# Side-chain swaps in a minibinder against a phage DNA packaging protein

This site mixes hydrophobic side chains with exposed loop backbone and acidic groups. A binder has to cover the greasy parts while compensating the polar groups for the water they lose. The target is a bacteriophage QLRG family DNA packaging protein from Pseudobacteroides cellulosolvens, and the binder is an 88-residue helical miniprotein.

Target sequence: MTNSEILSTVKLLLDISDTSQDAIINYYISALQRRIVNICCLSSFPTELSDLVVDIIVRKIQDDRIDGLDSVNMGDTNIKIKSSKDSKNIIGYLEENMSELQNFQYTEVI

Starting binder: PSKVSKKFKEELKKIKMPAEVNQAVVETLNKAEKTKEEITVEEMKELLKEVFKRYIKNNKVSPKEEKLLRMQYALLILLVRAIKRKLQ

Structure prediction before any mutation:
Amino acid sequence: MTNSEILSTVKLLLDISDTSQDAIINYYISALQRRIVNICCLSSFPTELSDLVVDIIVRKIQDDRIDGLDSVNMGDTNIKIKSSKDSKNIIGYLEENMSELQNFQYTEVI
Amino acid sequence: PSKVSKKFKEELKKIKMPAEVNQAVVETLNKAEKTKEEITVEEMKELLKEVFKRYIKNNKVSPKEEKLLRMQYALLILLVRAIKRKLQ
């Protein structure tokens, strides 16, 4: 996916029809792509991970909208982030997602 | 070679892992293709985990390098998931 396609997909999933959030969403796209490239020592961002970028941004914005409320996310099942004054930033969402995929962090802490 | 394997090998070139790890990942993938018609994400995850664990143990890598290698492993698993999903 191109960055324009990522932006459009995020807006579609969040039911956004105007451009009011384009700047913040584009910032999230760039921040996530740079972080992934930097922390994993990549030569370029793998476009196959564009869906991950979409999912992370959608979750961040949904959590921001639902400040302190419990919600039922039928598609996301058991992920519920209780809002606080210090909401987790977009990079924190990425790092949480990657940590869950590292099975040997669960069972083989050094 | 399977379509998943070919695409995955293309994406491996973008990851700057130690040469020994890169070689072991490619060898593991090639062995898995020869012995199985279809490898699941869970099977690939376990095979790649052993590659990274063995390298970390045998080379006594620094905490910083180990953190990098663990993140690269997570990236590889995310790539496998994404590639398999798009080819279905």
């Amino acid at each position: 996916m191109t960055n324009s396609e990522i932006l459009s997909t995020v807006k579609l999933l969040l039911d956004i029809s105007d451009t009011s959030q384009d700047a913040i969403i584009n910032y999230y796209i760039s921040a996530l792509q740079r972080r992934i490239v930097n922390i994993c020592c990549l030569s370029s961002f793998p476009t196959e991970l564009s869906d991950l970028v979409v999912d992370i941004i959608v979750r961040k914005i949904q959590d921001d909208r639902i400040d302190g409320l419990d919600s039922v996310n039928m598609g996301d099942t058991n992920i519920k982030i209780k809002s606080s004054k210090d909401s987790k930033n977009i990079i924190g969402y990425l790092e949480e997602n990657m940590s869950e995929l590292q099975n040997f962090q669960y069972t083989e802490v050094i | 070679p399977s379509k998943v394997s070919k695409k995955f090998k293309e994406e491996l070139k973008k990851i700057k892992m130690p040469a020994e790890v890169n070689q072991a990942v490619v060898e593991t993938l090639n062995k898995a293709e020869k012995t199985k018609e279809e490898i699941t994400v869970e099977e690939m995850k376990e095979l790649l985990k052993e590659v990274f664990k063995r390298y970390i143990k045998n080379n006594k890598v620094s905490p910083k390098e180990e953190k990098l290698l663990r993140m690269q492993y997570a990236l590889l698993i995310l790539l496998v998931r994404a590639i398999k999903r798009k080819l279905q």

Every structure and binding outcome here is computed, and none is measured. Each trial applies script-chosen swaps to the running best, initially the starting binder.

## Trial 1: K14V/K16F/L68Y

Within the binder, K14V/K16F/L68Y decreases predicted affinity for the target. Binder K14, ending helix 1, and K16, in the following loop, originally make backbone hydrogen bonds with target S43 and C41. Binder L68, in helix 4, covers target C40 and C41.

The variant has no reliable modelled placement. Two new aromatic rings may crowd the cysteines, but no swap is isolated, and all are dropped.

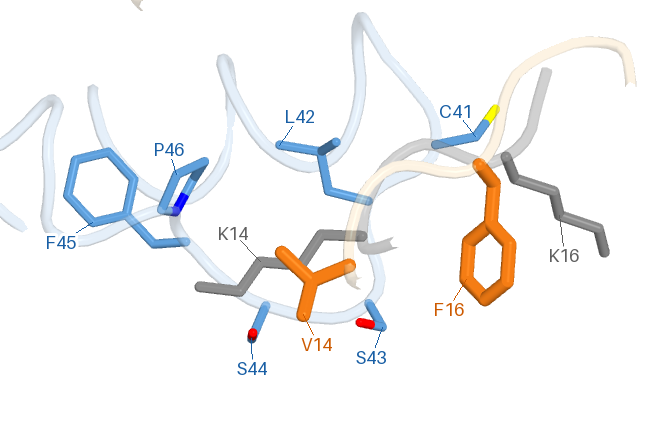
K14V and K16F beside target C41 to P46, with old side chains gray, new ones orange and target residues blue. These views use one predicted model apiece and draw its polar contacts as dashes; the text follows the consensus of the predictions, so the two can differ.

## Trial 2: L79K

L79K on the binder takes predicted binding down against the running best. This helix 4 leucine rests on target P46 and L49, while the lysine variant finds no convincing pose. Burying a charge against these nonpolar residues is the likely cost, and leucine stays.

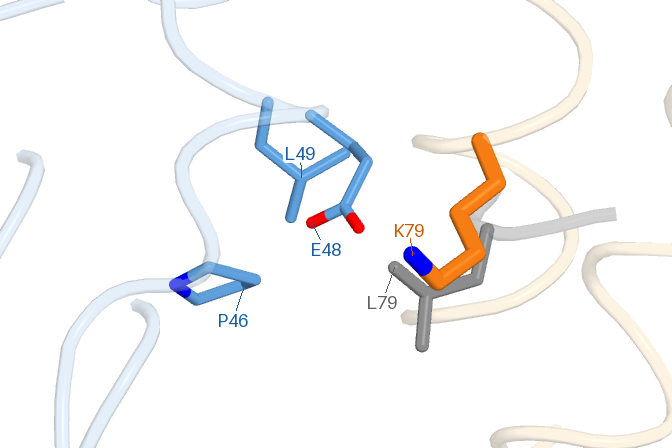
L79K beside target P46, E48 and L49.

## Trial 3: K14L/Y73F

K14L/Y73F leaves modelled binding about unchanged. Binder L14 loses the backbone bond to target S43 and only grazes L42. In helix 4, F73 keeps the tyrosine's contact with target F104 and adds L101.

Elsewhere, helix 4 gains contacts with target I36 and I39, while the backbone bond to target C41 and a salt bridge to E108 disappear. Gains and losses may cancel. Neither swap is kept.

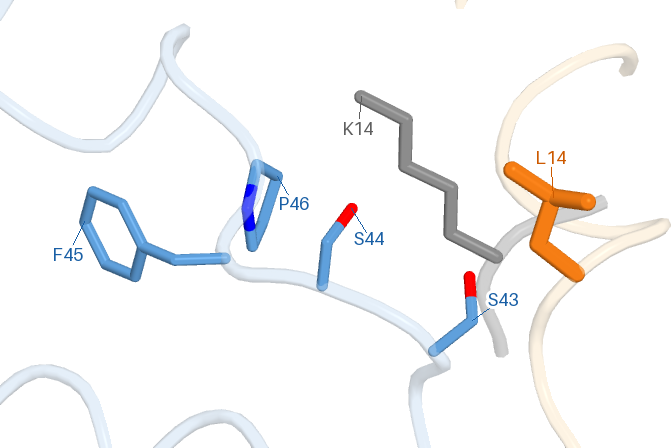
K14L beside target S43 to P46.

## Trial 4: N30S/E66K/A74P

Swapping in N30S/E66K/A74P is expected to leave a far weaker binder. Binder N30 (helix 2) and E66 (helix 4) have no lasting target contact, whereas A74 nestles against target M98, L101 and Q102.

The variant cannot be placed reliably and is discarded. Proline lacks the amide hydrogen needed within a helix, making A74P the main suspect, although it is not tested alone.

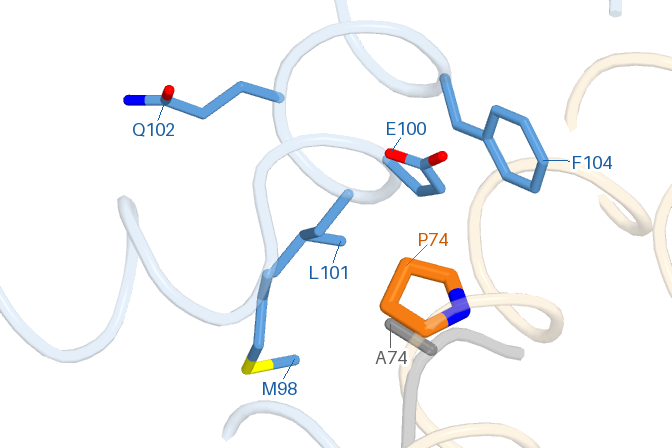
A74P among target M98, L101, Q102 and F104.

## Trial 5: L68T/Y73F/L79Q

The predicted effect of L68T/Y73F/L79Q on binding is detrimental. These helix 4 swaps put polar groups where leucines cover target C40, C41, P46 and L49, and remove the hydroxyl from the ring beside target F104.

No dependable complex emerges. Since Y73F appears tolerated in trial 3, losing the leucines seems the likelier cause. The running best stands.

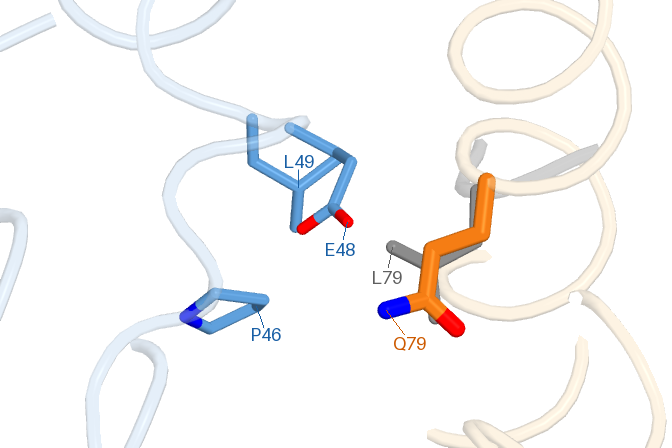
L79Q beside target P46, E48 and L49.

## Trial 6: R81K

Within the binder, R81K lowers computed affinity. The helix 4 arginine only brushes target L101, and the lysine variant's pose is uncertain. So light a contact does not explain the cost of a swap that preserves charge. Arginine stays.

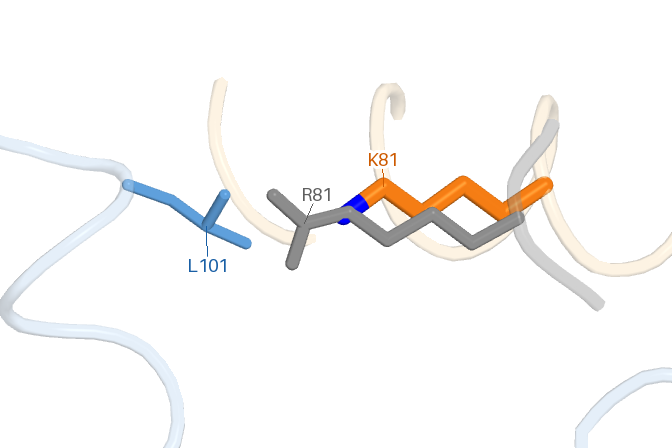
R81K beside target L101.

## Trial 7: K14Q/M71N

K14Q/M71N on the binder sends predicted binding far above the running best. Binder Q14 keeps the backbone bond with target S43 and adds a hydrogen bond to S44. In helix 4, M71 lies against target I39, M98 and Q102; the shorter N71 still touches I39 and now hydrogen-bonds to its backbone. Binder K7 loses its packing against target E48.

Both new amides plausibly help by satisfying polar groups beside the hydrophobic surface, though their shares cannot be separated. Both are carried forward.

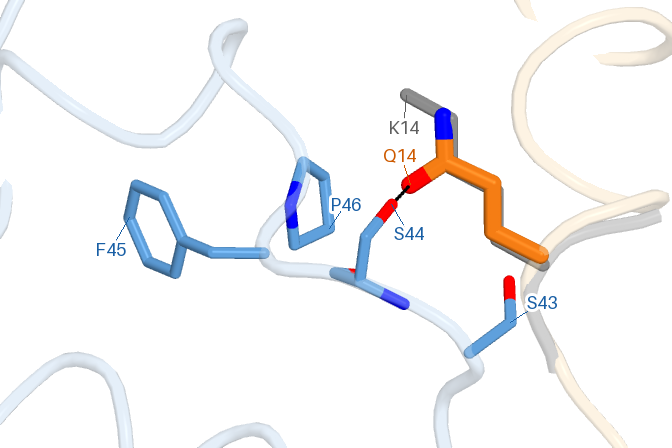
K14Q beside target S43, S44, F45 and P46.

## Trial 8: Q72E

Q72E greatly weakens predicted binding. Binder Q72, in helix 4, sits against target C40 and hydrogen-bonds to its backbone. Glutamate has nearly the same shape, but is charged and cannot donate a hydrogen bond. The variant has no trustworthy pose, probably because this spot needs a neutral donor. Glutamine stays.

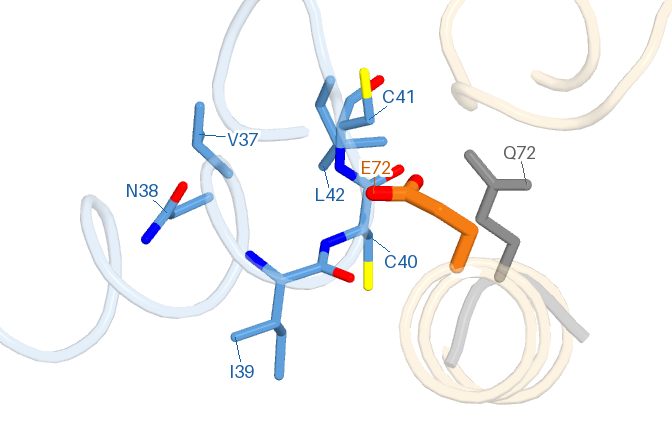
Q72E laid onto the earlier design's pose, near target V37 to L42.

## Trial 9: A74L/L75F/I83F

Swapping in A74L/L75F/I83F is predicted to leave a much weaker binder. Along helix 4, A74 meets target L101, L75 fits among target C40, L42 and L49, and I83 lies against target E48.

Every swap adds bulk, and no clear binding arrangement survives. Overfilling a close-fitting face is a reasonable explanation, but it cannot be pinned on one position. None is kept.

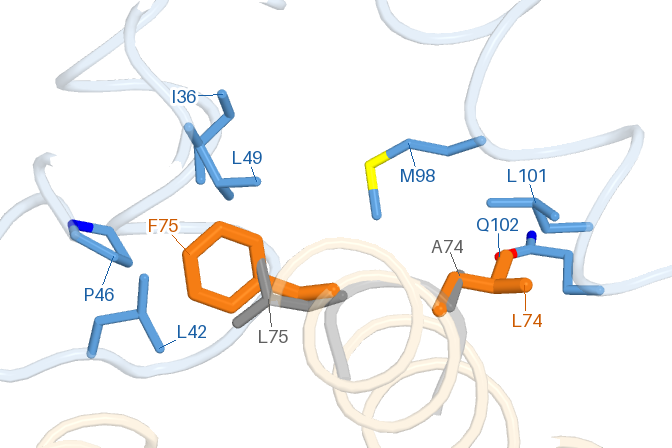
L75F and A74L laid onto the earlier design's pose, near target L42, L49, M98 and L101.

## Trial 10: K53R

The effect of K53R on modelled binding is favorable. In the running best, this helix 3 lysine scarcely reaches target Y106, whereas arginine settles against it. Binder K45 also gains contact with target L101. The flat guanidinium group probably suits the aromatic ring better than lysine's amine does. K53R joins the running best.

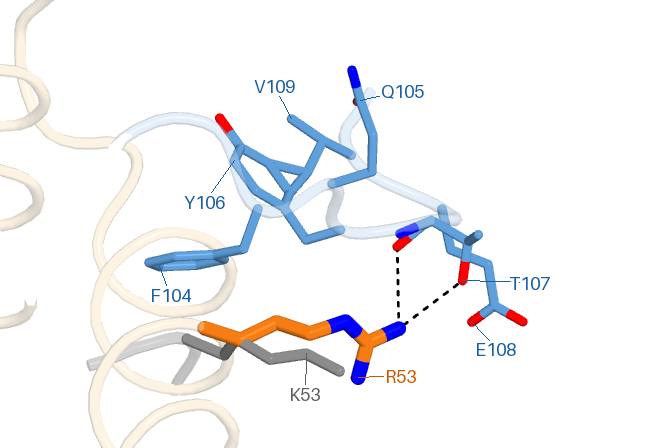
K53R beside target F104 to V109, including Y106.

## Trial 11: L68I/L75M

Within the binder, L68I/L75M reduces expected affinity. Binder I68 keeps target C41 but loses C40, while M75 keeps target C40 and L49 but loses L42. Binder K45 also leaves target L101.

Both helix 4 positions remain hydrophobic, which suggests that leucine's shape matters at one or both. The leucines stay.

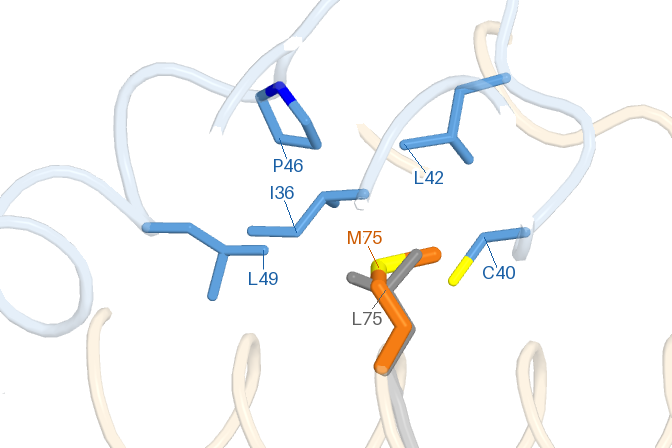
L75M among target I36, C40, L42, P46 and L49.

## Trial 12: I15K/Y73L

I15K/Y73L on the binder puts predicted binding far below the running best. Loop residue I15 covers target L42, and binder Y73 spans target L101 and F104.

The variant yields no credible pose and is dropped. A charge beside a hydrophobic patch and the loss of an aromatic ring could each contribute.

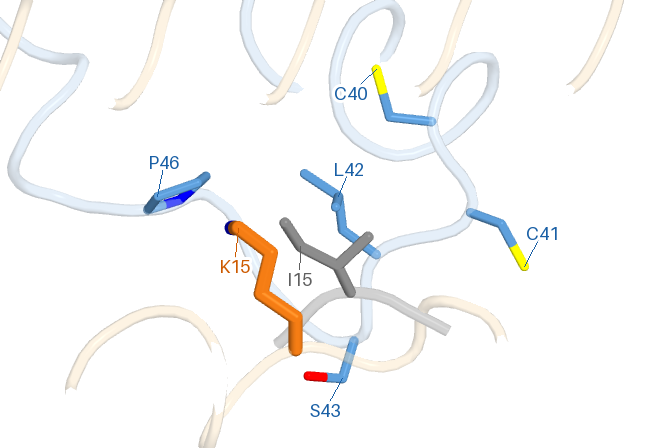
I15K laid onto the earlier design's pose, near target C40 to S43 and P46.

## Trial 13: K7R

K7R leaves computed binding essentially unchanged. Binder K7, in helix 1, has no persistent partner in the running best, and arginine forms a salt bridge with target E48. The bridge may only just repay the cost of stripping water from both charges. The swap is not adopted in this trial.

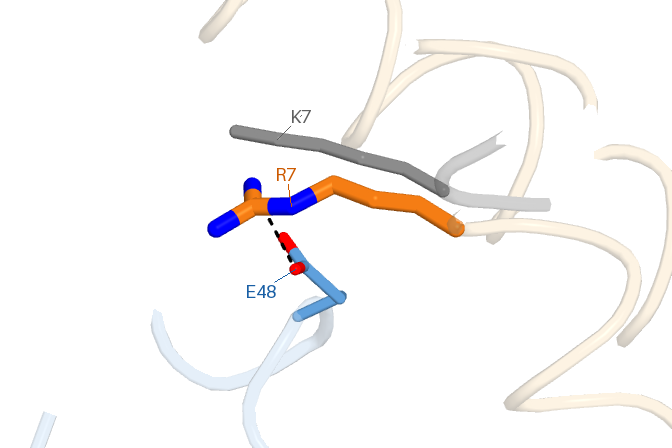
K7R beside target E48.

## Trial 14: Y73I

Swapping in Y73I is expected to give a weaker binder. Tyrosine lies against target L101 and F104, while isoleucine holds no stable contact. This single swap suggests that a shorter, beta-branched side chain cannot supply the ring's reach and flat surface. Tyrosine stays.

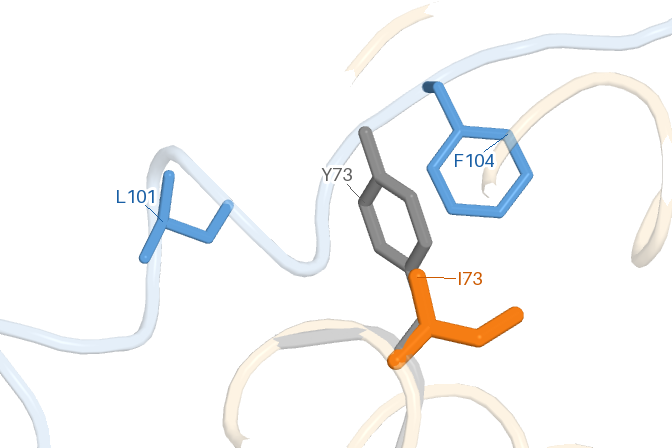
Y73I beside target L101 and F104.

## Trial 15: Q14G/Y73G

The computed effect of Q14G/Y73G on binding is detrimental. Binder G14 retains the backbone bond with target S43 but loses glutamine's side-chain bonds to S43 and S44. Binder G73 gives up target L101 and F104, and binder K45 also loses L101.

The missing contacts and glycine's flexibility may both matter. Neither swap is kept.

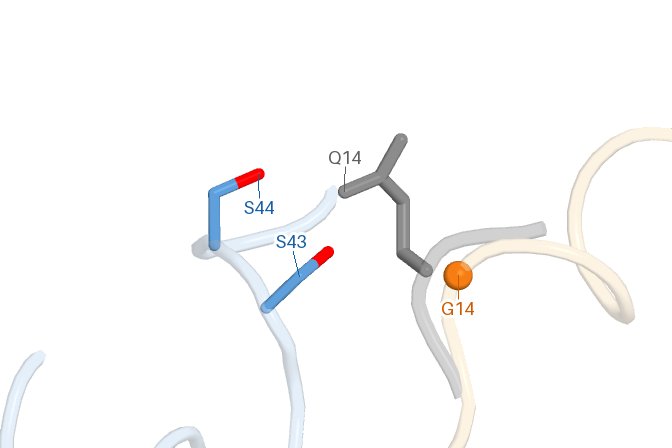
Q14G beside target S43 and S44.

## Trial 16: K7R/F8L/T40D

Within the binder, K7R/F8L/T40D increases predicted affinity. Binder R7 again pairs with target E48. Binder positions 8 (helix 1) and 40 (a loop) make no sustained target contact before or after. Elsewhere, binder R81 gains a salt bridge with target E100, and binder L75 loses target L49.

Because K7R alone is neutral, F8L or T40D probably contributes, perhaps by adjusting how the helices sit, but the contacts do not show how. All three are carried forward.

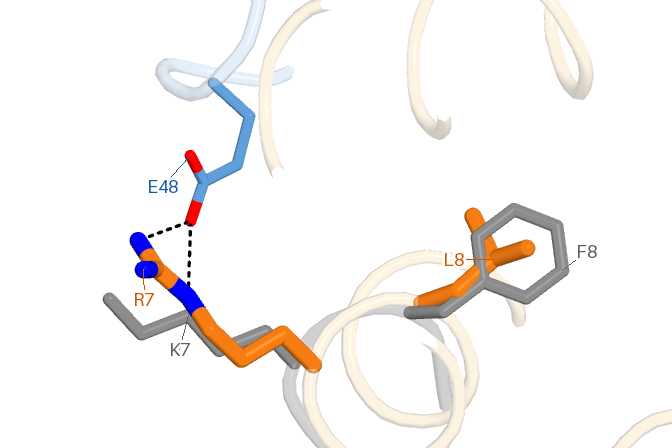
K7R and F8L with target E48.

## The resulting design: K7R/F8L/K14Q/T40D/K53R/M71N

The design from trial 16 is the overall best. It is predicted to bind far better than the start, and its interface is modelled with confidence.

Final binder: PSKVSKRLKEELKQIKMPAEVNQAVVETLNKAEKTKEEIDVEEMKELLKEVFRRYIKNNKVSPKEEKLLRNQYALLILLVRAIKRKLQ

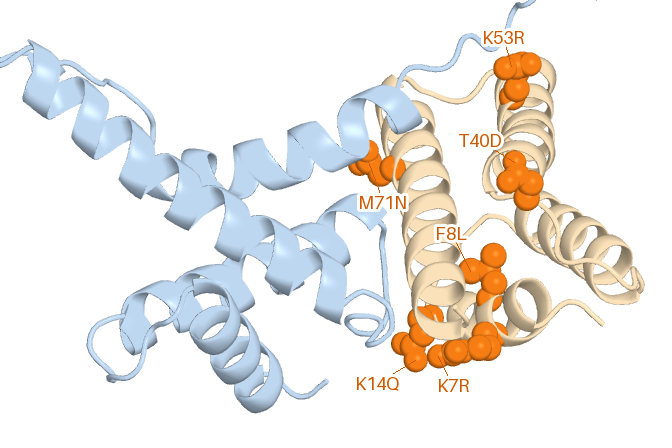
The whole final complex, with the target pale blue, the binder pale orange and side chains that differ from the start as orange spheres.

## What this target wants from a binder

The predictions favor a closely fitted hydrophobic face on binder helix 4. It has leucines at 68, 75 and 79 over target C40, C41, L42, P46 and L49, a small residue at 74, and an aromatic ring at 73 against target L101 and F104. Binder I15 adds cover for target L42. Of these positions, only 73 and 79 are tested singly.

Around that face, they favor neutral amides: binder N71 and Q72 for the backbone of target I39 and C40, and binder Q14 for target S44. Arginine is preferred to lysine at binder 53, against target Y106, and at 81, near target E100 and L101. A salt bridge from binder position 7 to target E48 brings no clear predicted gain alone.

The predictions disfavor lysine at binder 79, glutamate at 72 and loss of the ring at 73. Combined swaps also argue, less directly, against proline or extra bulk on the helix 4 face and a charge at 15.